Side-chain swaps in a minibinder against SirA

A tyrosine on one helix of SirA, the sporulation inhibitor of replication from Bacillaceae, offered a broad aromatic surface to a 68-residue minibinder. Every structure, outcome and effect on binding described here was predicted by computer, not measured.

The target: MRHYELYIFEEDVARQYYGQESKLFYLFLEHEKARGPQKEILRKQIEYITKPIPSLFLQQKLKQDLLKLEGYKKKKNTHVIDISDRDSKAELVIGSDALYLTADGSFDVETMFFEILRKCEPTFFAFTIEEHRYGWLKPMKQEDLLRTTQV

The starting binder: MKPEEILKLSKEELKEYVKKSPDPKEAFKQAANYIGGGPGPFSDLSPEEKYEFFKKMLPDDLKEVINE

This is the structural model for those sequences.
């Protein structure tokens, strides 16, 4: 069972922390562990460095791209791909501030969602707390990194 | 304003608070330093670096108010 969270990062943050993705991941890890006032401060940091999910647009784009896929179904904010002949399933929940994705089975069904999502927003960041894996859905070009103004 | 009150503000409410302050630049700088001073990747930044980092994410009209 694989559990992913996906956030859209502010473009300036994604550029500044490119190559330092572990720092971005540890922010979410520390937030998960934190309690009380420290948890609220970390939540504010996350809120200020990320963008809201464009929920209506993503709902429509996912439906459009997956409509003819056998095993796809949608209910409200939830999109499911179930490939029964490979015993593999993925479920994507669209929240206001993040996406939540679960995947199970030997076939990487979640990649069907990732390929659509990376076309929608250039700064999607995906991570799994349990497996300590993280990364951008779309790699940033070297030229874009060099365009960052000196501070 | 008290630090715990800043944590209760939404992103939009914080923008309005800063706009109404007698000194919008100082108000935003204090908020940025409080939020960036907690645990997380920003704790190693100086007070001025925290201010500049979080200012980049503001809409242009608020940046103009903060810059003069």
């Amino acid at each position: 069972m694989r559990h992913y969270e996906l956030y859209i990062f502010e473009e300036d943050v994604a550029r500044q922390y490119y190559g330092q993705e572990s720092k971005l991941f540890y922010l979410f890890l520390e937030h998960e562990k934190a309690r009380g006032p420290q948890k609220e401060i970390l939540r504010k940091q996350i809120e200020y460095i990320t963008k809201p999910i464009p929920s209506l647009f993503l709902q429509q784009k996912l439906k459009q791209d997956l409509l003819k896929l056998e095993g796809y179904k949608k209910k409200k904010n939830t999109h499911v791909i179930d490939i029964s002949d490979r015993d593999s399933k993925a479920e994507l929940v669209i929240g206001s501030d993040a996406l939540y994705l679960t995947a199970d089975g030997s076939f990487d069904v979640e990649t069907m969602f990732f390929e659509i999502l990376r076309k929608c927003e250039p700064t999607f960041f995906a991570f799994t707390i349990e497996e300590h894996r993280y990364g951008w859905l779309k790699p940033m070009k070297q030229e874009d990194l060099l365009r960052t103004t000196q501070v | 304003m008290k630090p715990e009150e800043i944590l209760k503000l939404s992103k939009e409410e914080l923008k309005e608070y800063v706009k109404k302050s007698p000194d919008p630049k100082e108000a935003f700088k204090q908020a940025a330093n409080y939020i960036g001073g907690g645990p997380g990747p920003f704790s190693d930044l100086s007070p001025e670096e925290k201010y500049e980092f979080f200012k980049k994410m503001l809409p242009d009209d608020l940046k103009e108010v903060i810059n003069e």

That tyrosine was Tyr48, and the binder's Lys11, Leu14, Ile35 and Phe54 gathered around it. Nearby, the target's Lys44 and Gln45 hydrogen-bonded to the binder's backbone. Each mutant was made from the baseline, the best binder up to that point.

Swapping Ile35 to Tyr, in the binder's third helix, scored far below the baseline. The isoleucine had rested against the target's Lys44, Gln45 and Tyr48, with a backbone hydrogen bond to Gln45. The mutant could not be placed reliably on SirA, perhaps because a long, rigid ring did not fit that space.

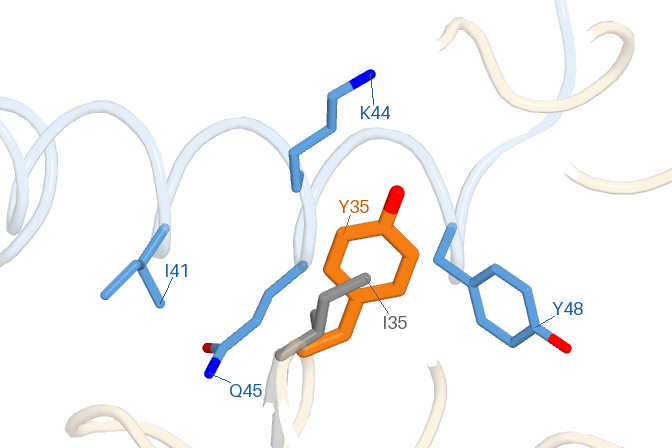
Ile35 to Tyr, with the old side chain gray, the new one orange, and the target's Ile41, Lys44, Gln45 and Tyr48 blue. Only one of the repeated predictions is pictured each time, with dashes for its possible hydrogen bonds; the description keeps to bonds found in a majority of the models.

Gly38 to Pro, in the loop after that helix, scored above the baseline and was kept. Glycine had grazed the target's Ile41 and Gln45, and proline only grazed Ile41, but the binder's neighboring Pro39 now settled against Ile41 as well. Proline restricts the backbone, so it may have steadied the loop in a useful shape.

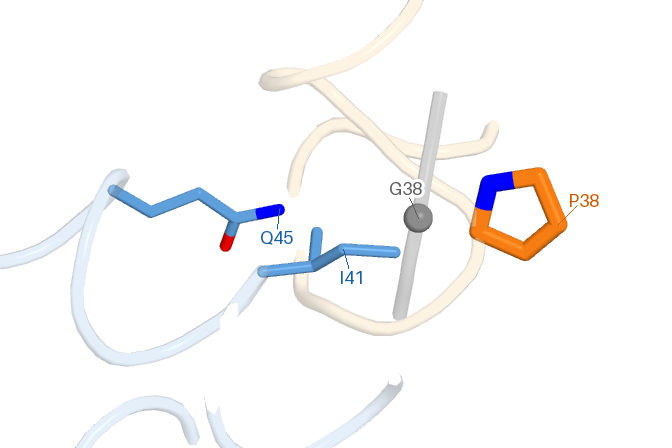
Gly38 to Pro, beside the target's Ile41 and Gln45.

A mutant pairing Gly36 to Leu with Lys56 to Leu scored above the baseline and replaced it. Position 36, in the third helix, still just brushed the target's Gln45. Position 56, in the fourth, traded a hydrogen bond to the target's Gln16 for packing against Asp12 and Gln16. Elsewhere, the binder's Met57 reached SirA's Tyr48, while a hydrogen bond to SirA's Glu47 and some packing around its Gln45 disappeared. Leucine suits helices and adds nonpolar surface, so either swap could have helped.

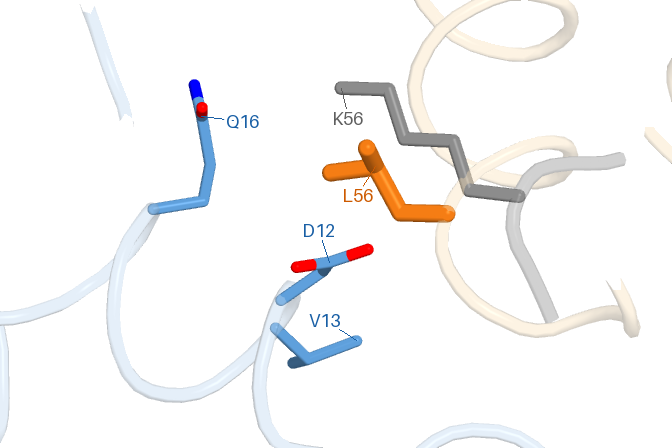
Lys56 to Leu, with the target's Asp12, Val13 and Gln16.

With Ile6 to Glu, in the first helix, the design scored far below the baseline. The isoleucine had hardly met the target's Lys44, so its contacts do not explain why the mutant lacked a dependable placement. It may have supported the binder's own fold.

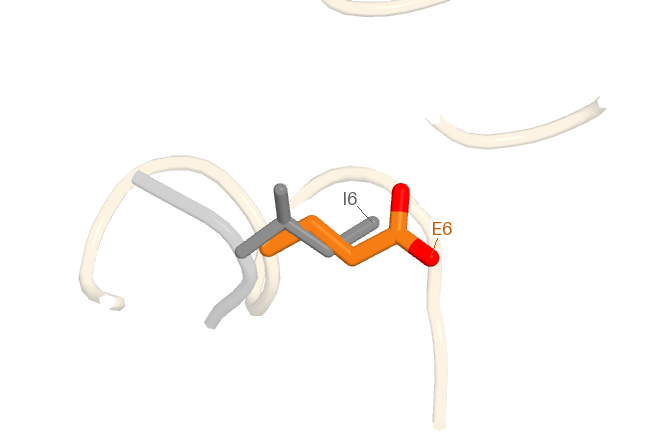
Ile6 to Glu, with no target residue near enough to draw.

Leu7 to Phe and Leu14 to Phe together scored far below the baseline. In the first helix, Phe7 preserved leucine's contacts with the target's Ile41 and Lys44. In the second, Phe14 only skimmed the target's Tyr48, where leucine had sat closely. The rings may have been too bulky, though neither was tested alone.

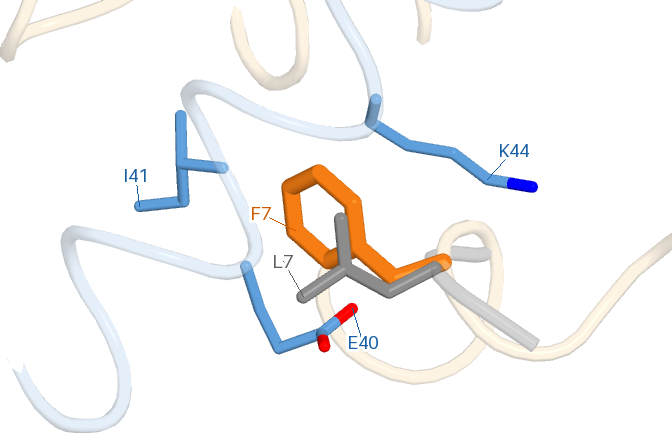
Leu7 to Phe, near the target's Glu40, Ile41 and Lys44.

The Leu7 to Gly mutant scored below the baseline. Packing against the target's Ile41 and Lys44 and a backbone hydrogen bond to Lys44 dwindled to a faint touch on that lysine. The binder's Phe53 gained contact with the target's Ile49, but that apparently did not make up for the missing leucine.

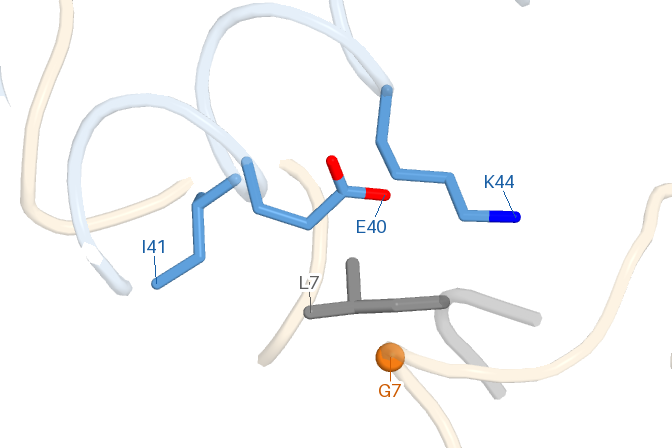
Leu7 to Gly, facing the target's Glu40, Ile41 and Lys44.

Changing Leu36 to Asp gave a score far below the baseline. Leucine had only brushed the target's Gln45, yet the mutant had no convincing position on SirA. Aspartate is charged and a poor helix former, and either property might have disturbed the third helix.

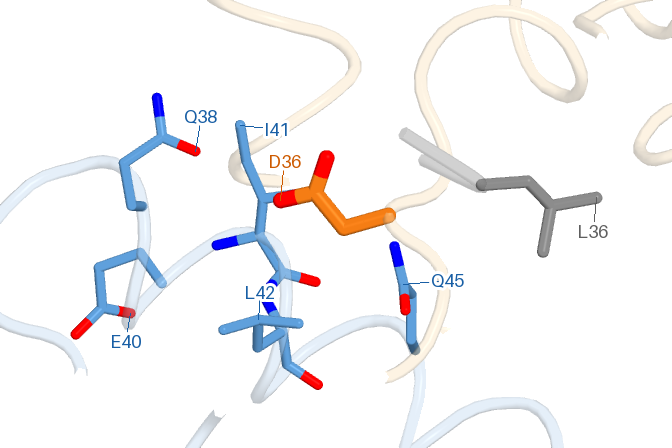
Leu36 to Asp, overlaid on the earlier pose near the target's Ile41, Leu42 and Gln45.

Phe53 to Leu, combined with Ile66 to Leu, scored above the baseline, and both swaps were carried forward. In the fourth helix, Phe53 had lain against the target's Val13 and Tyr17, whereas leucine kept only Tyr17. Position 66, in the fifth helix, had no lasting contact with SirA before or after. These contacts do not account for the gain, and neither swap can be given the credit alone.

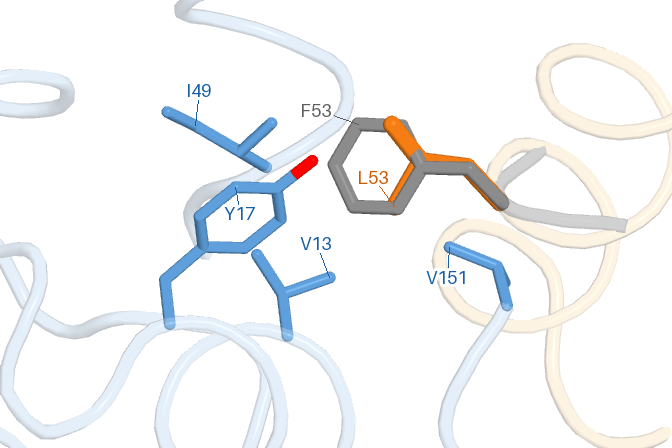
Phe53 to Leu, among the target's Val13, Tyr17, Ile49 and Val151.

The mutant carrying Phe54 to Ile and Leu56 to Ala, both in the fourth helix, scored far below the baseline. Position 54 lost the target's Tyr48, as did the binder's Leu58, and Ala56 kept the target's Asp12 but not Gln16. New contacts with SirA's Glu10, Glu47 and Ile49 appeared elsewhere, but the smaller side chains probably left this helix less well seated.

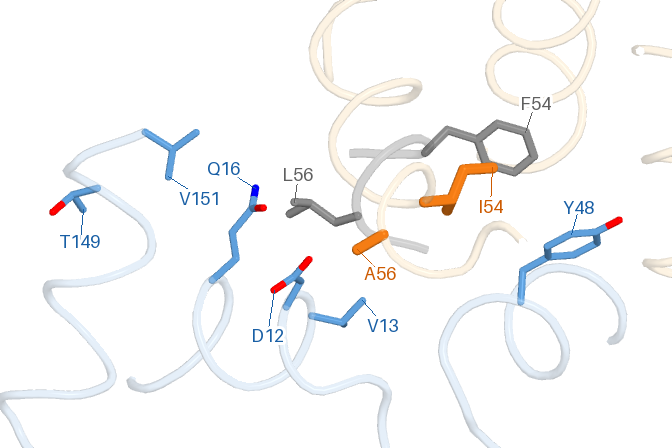
Phe54 to Ile and Leu56 to Ala, with target residues including Asp12, Gln16 and Tyr48.

When Lys11 to Leu accompanied Met57 to Ala, the score fell far below the baseline. Lys11, in the second helix, had formed a salt bridge with the target's Glu10, leaned on Tyr48 and hydrogen-bonded to the backbone of Thr50. The binder's Met57, in the fourth helix, had covered the target's Tyr48 and Ile49. No trustworthy complex emerged, which could reflect the lost charge, the lost bulk or both.

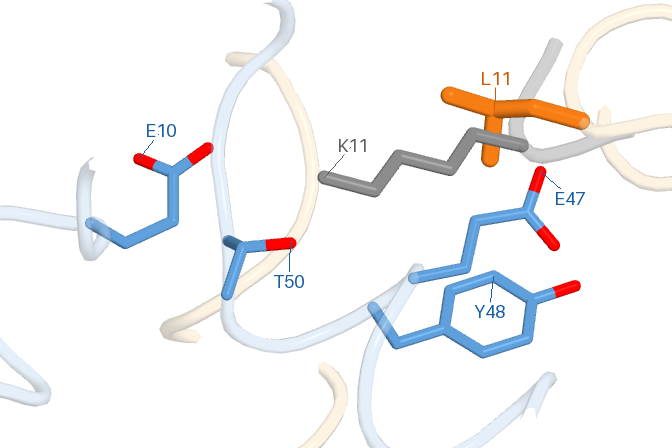
Lys11 to Leu, alongside the target's Glu10, Glu47, Tyr48 and Thr50.

Leu45 to Ile scored about level with the baseline and was not kept. This loop residue went from grazing the target's Tyr17 to having no consistent contact. A similar side chain at the edge of the interface seemed to matter little.

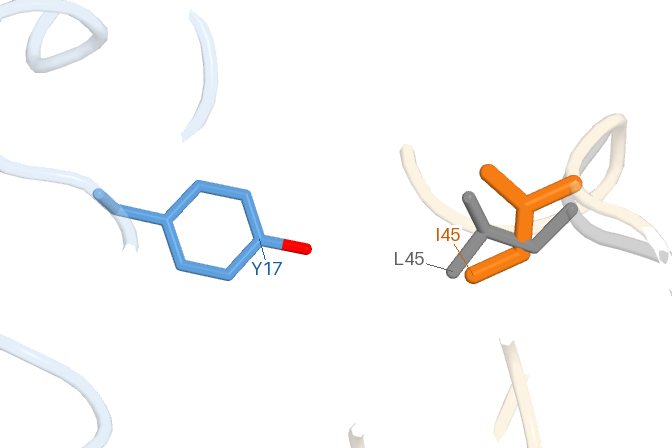
Leu45 to Ile, near the target's Tyr17.

The swap of Leu9 to Gln, between the first two helices, scored far below the baseline. Leu9 had hydrogen-bonded to the target's Lys44 through its backbone, which glutamine could also do, yet the mutant's placement was uncertain. The nonpolar side chain may have held that backbone in position.

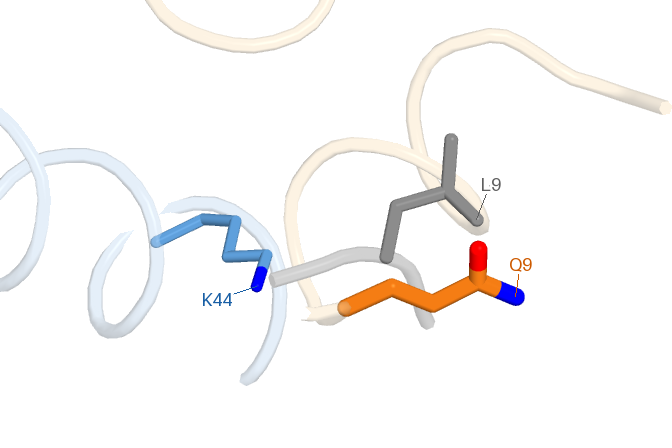
Leu9 to Gln, superimposed on the earlier pose beside the target's Lys44.

Together, Leu7 to Phe and Pro38 to Asn scored far below the baseline. Phe7 again kept the contacts with the target's Ile41 and Lys44, and Asn38 still grazed Ile41, though no longer Gln38. Farther away, hydrogen bonds from the binder's Lys11 to the target's Thr50 and from its Gly40 to the target's Glu30 vanished. A looser loop is plausible, but the ring at position 7 could also have been responsible.

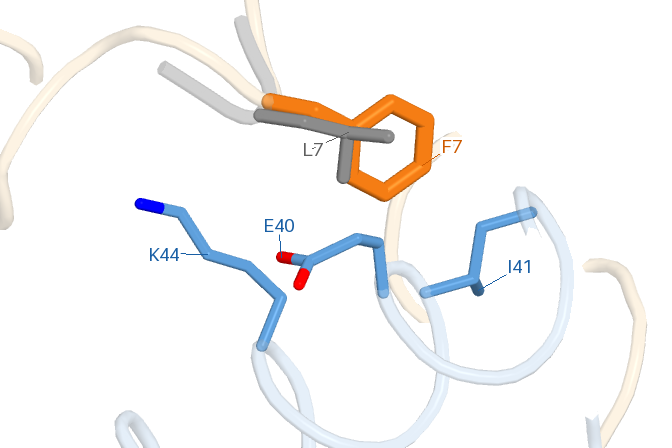
Leu7 to Phe in this pairing, with the target's Glu40, Ile41 and Lys44.

On its own, Lys11 to Ala scored far below the baseline. Alanine cannot reproduce the salt bridge to the target's Glu10 or lysine's reach to Tyr48 and Thr50, and the mutant found no reliable position. This suggests that length, positive charge or both mattered here, consistent with the earlier mutant containing Leu11.

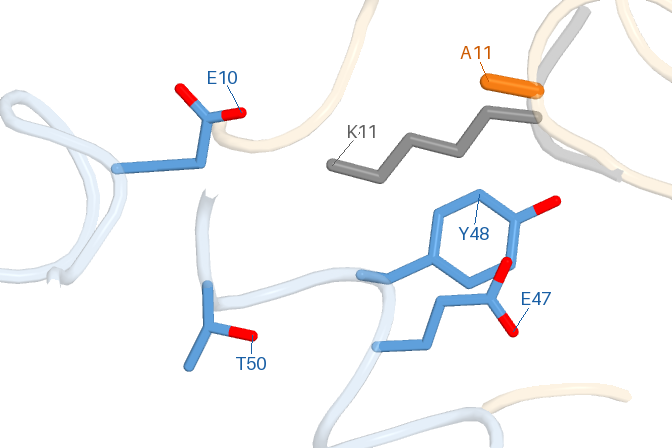
Lys11 to Ala, set onto the earlier pose with the target's Glu10, Glu47, Tyr48 and Thr50.

Phe54 to Pro put the score far below the baseline. The ring that had met the target's Tyr48 was gone, and no clear arrangement of the complex was predicted. Proline also lacks the backbone hydrogen that a helix uses for bonding, so it may have distorted the fourth helix.

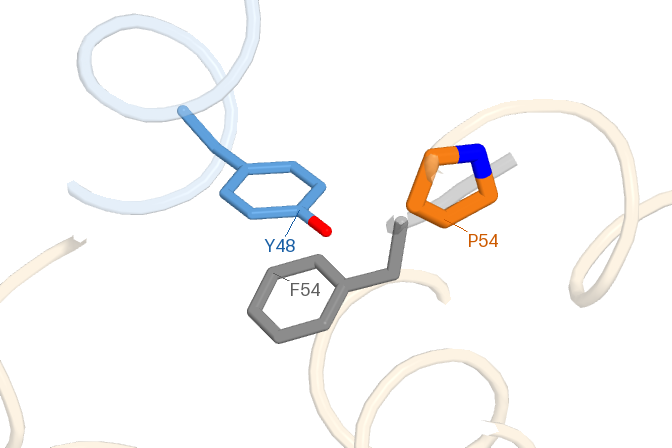
Phe54 to Pro, next to the target's Tyr48.

A mutant with Leu7 to Met and Phe54 to Tyr scored far below the baseline. Leu7 had lain against the target's Ile41 and Lys44, and the binder's Phe54 against the target's Tyr48, but the new contacts were too uncertain to read. Burying a hydroxyl could have been costly, as could methionine's flexibility.

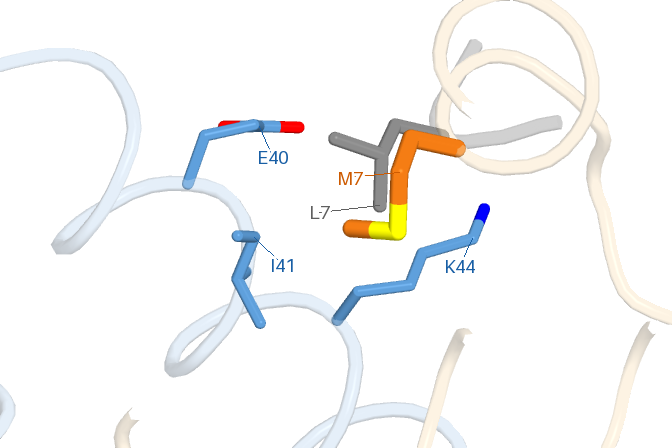
Leu7 to Met, by the target's Glu40, Ile41 and Lys44.

Combining Leu9 to Asp with Pro39 to Thr scored far below the baseline. The backbones of these loop residues had hydrogen-bonded to the target's Lys44 and Gln45, respectively, and the proline had nestled against its Gln38, Ile41 and Leu42. The mutant lacked a credible placement, possibly because polar replacements unsettled one or both loops.

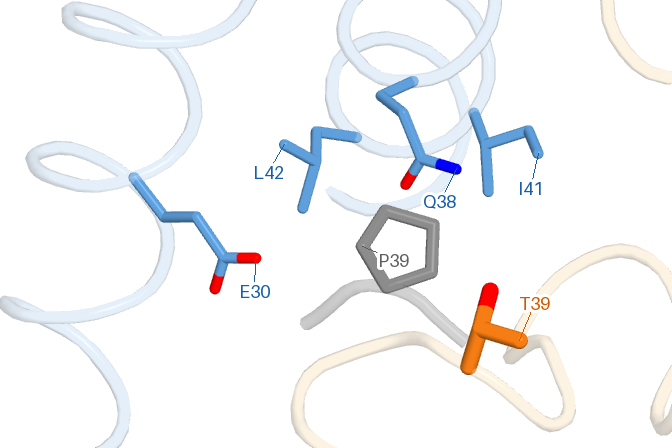
Pro39 to Thr, overlaid on the earlier pose with the target's Glu30, Gln38, Ile41 and Leu42.

After the swap of Phe42 to Asp, the binder scored far below the baseline. This loop phenylalanine had pressed against the target's Tyr17, and the mutant could not be positioned with confidence. A short, charged side chain was probably a poor substitute for ring-to-ring contact.

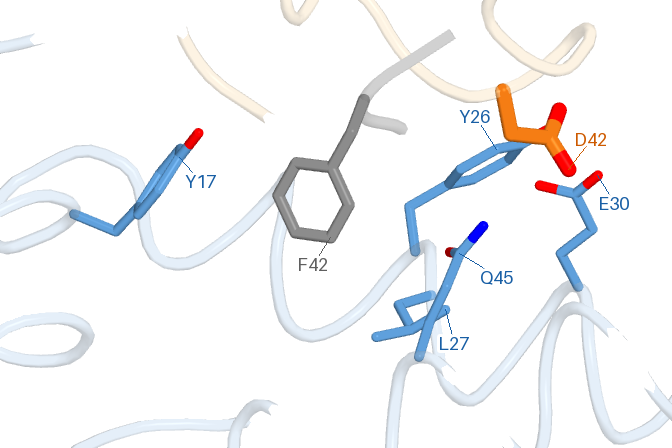
Phe42 to Asp, placed on the earlier pose among the target's Tyr17, Tyr26, Leu27, Glu30 and Gln45.

Leu14 to Ala plus Gly37 to Ser scored far below the baseline. Leu14 had rested on the target's Tyr48, while Gly37, in a binder loop, had lightly touched the target's Gln45. The mutant's orientation was unresolved, perhaps through lost nonpolar bulk or the loss of glycine's backbone freedom.

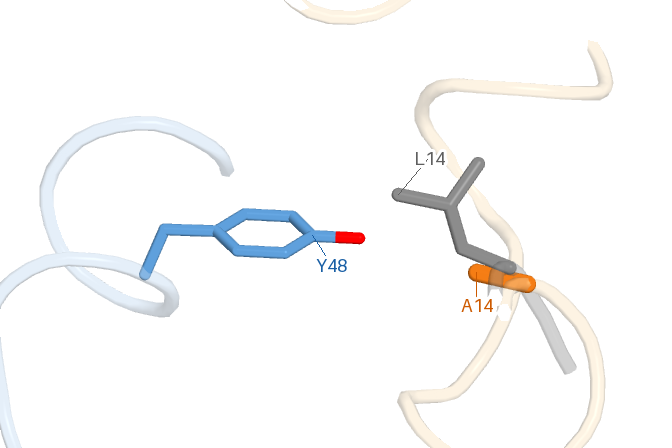
Leu14 to Ala, superimposed on the earlier pose next to the target's Tyr48.

The best design carried Gly36 to Leu, Gly38 to Pro, Phe53 to Leu, Lys56 to Leu and Ile66 to Leu. It scored far above the starting binder, and its interface was predicted with confidence.

Its sequence: MKPEEILKLSKEELKEYVKKSPDPKEAFKQAANYILGPPGPFSDLSPEEKYELFKLMLPDDLKEVLNE

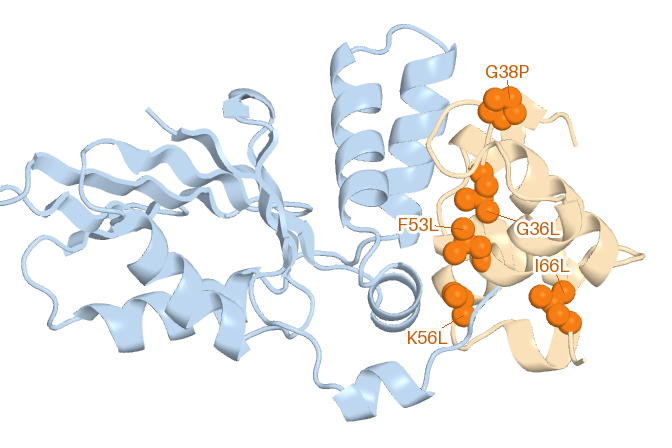
The final complex, with the target pale blue, the binder pale orange and the side chains changed from the start as orange spheres.

The predictions favored a binder that surrounded SirA's Tyr48 with nonpolar side chains, here Leu14, Ile35, Phe54, Met57 and Leu58, and used a long, positive Lys11 to reach SirA's Glu10. The binder's Leu7 and Pro39 covered the target's Ile41, its Phe42 and Leu53 met the target's Tyr17, and its Leu56 lay against the target's Asp12 and Gln16. Backbone hydrogen bonds to SirA's Glu30, Lys44 and Gln45 rounded out the interface, with proline preferred over glycine at binder position 38.

The predictions disfavored acidic or polar replacements at binder positions 6, 9, 36 and 42, even where the side chain scarcely met SirA. They also argued against stripping down Leu7 or Lys11, enlarging Ile35 to tyrosine, or replacing Phe54, though only proline was tried there alone.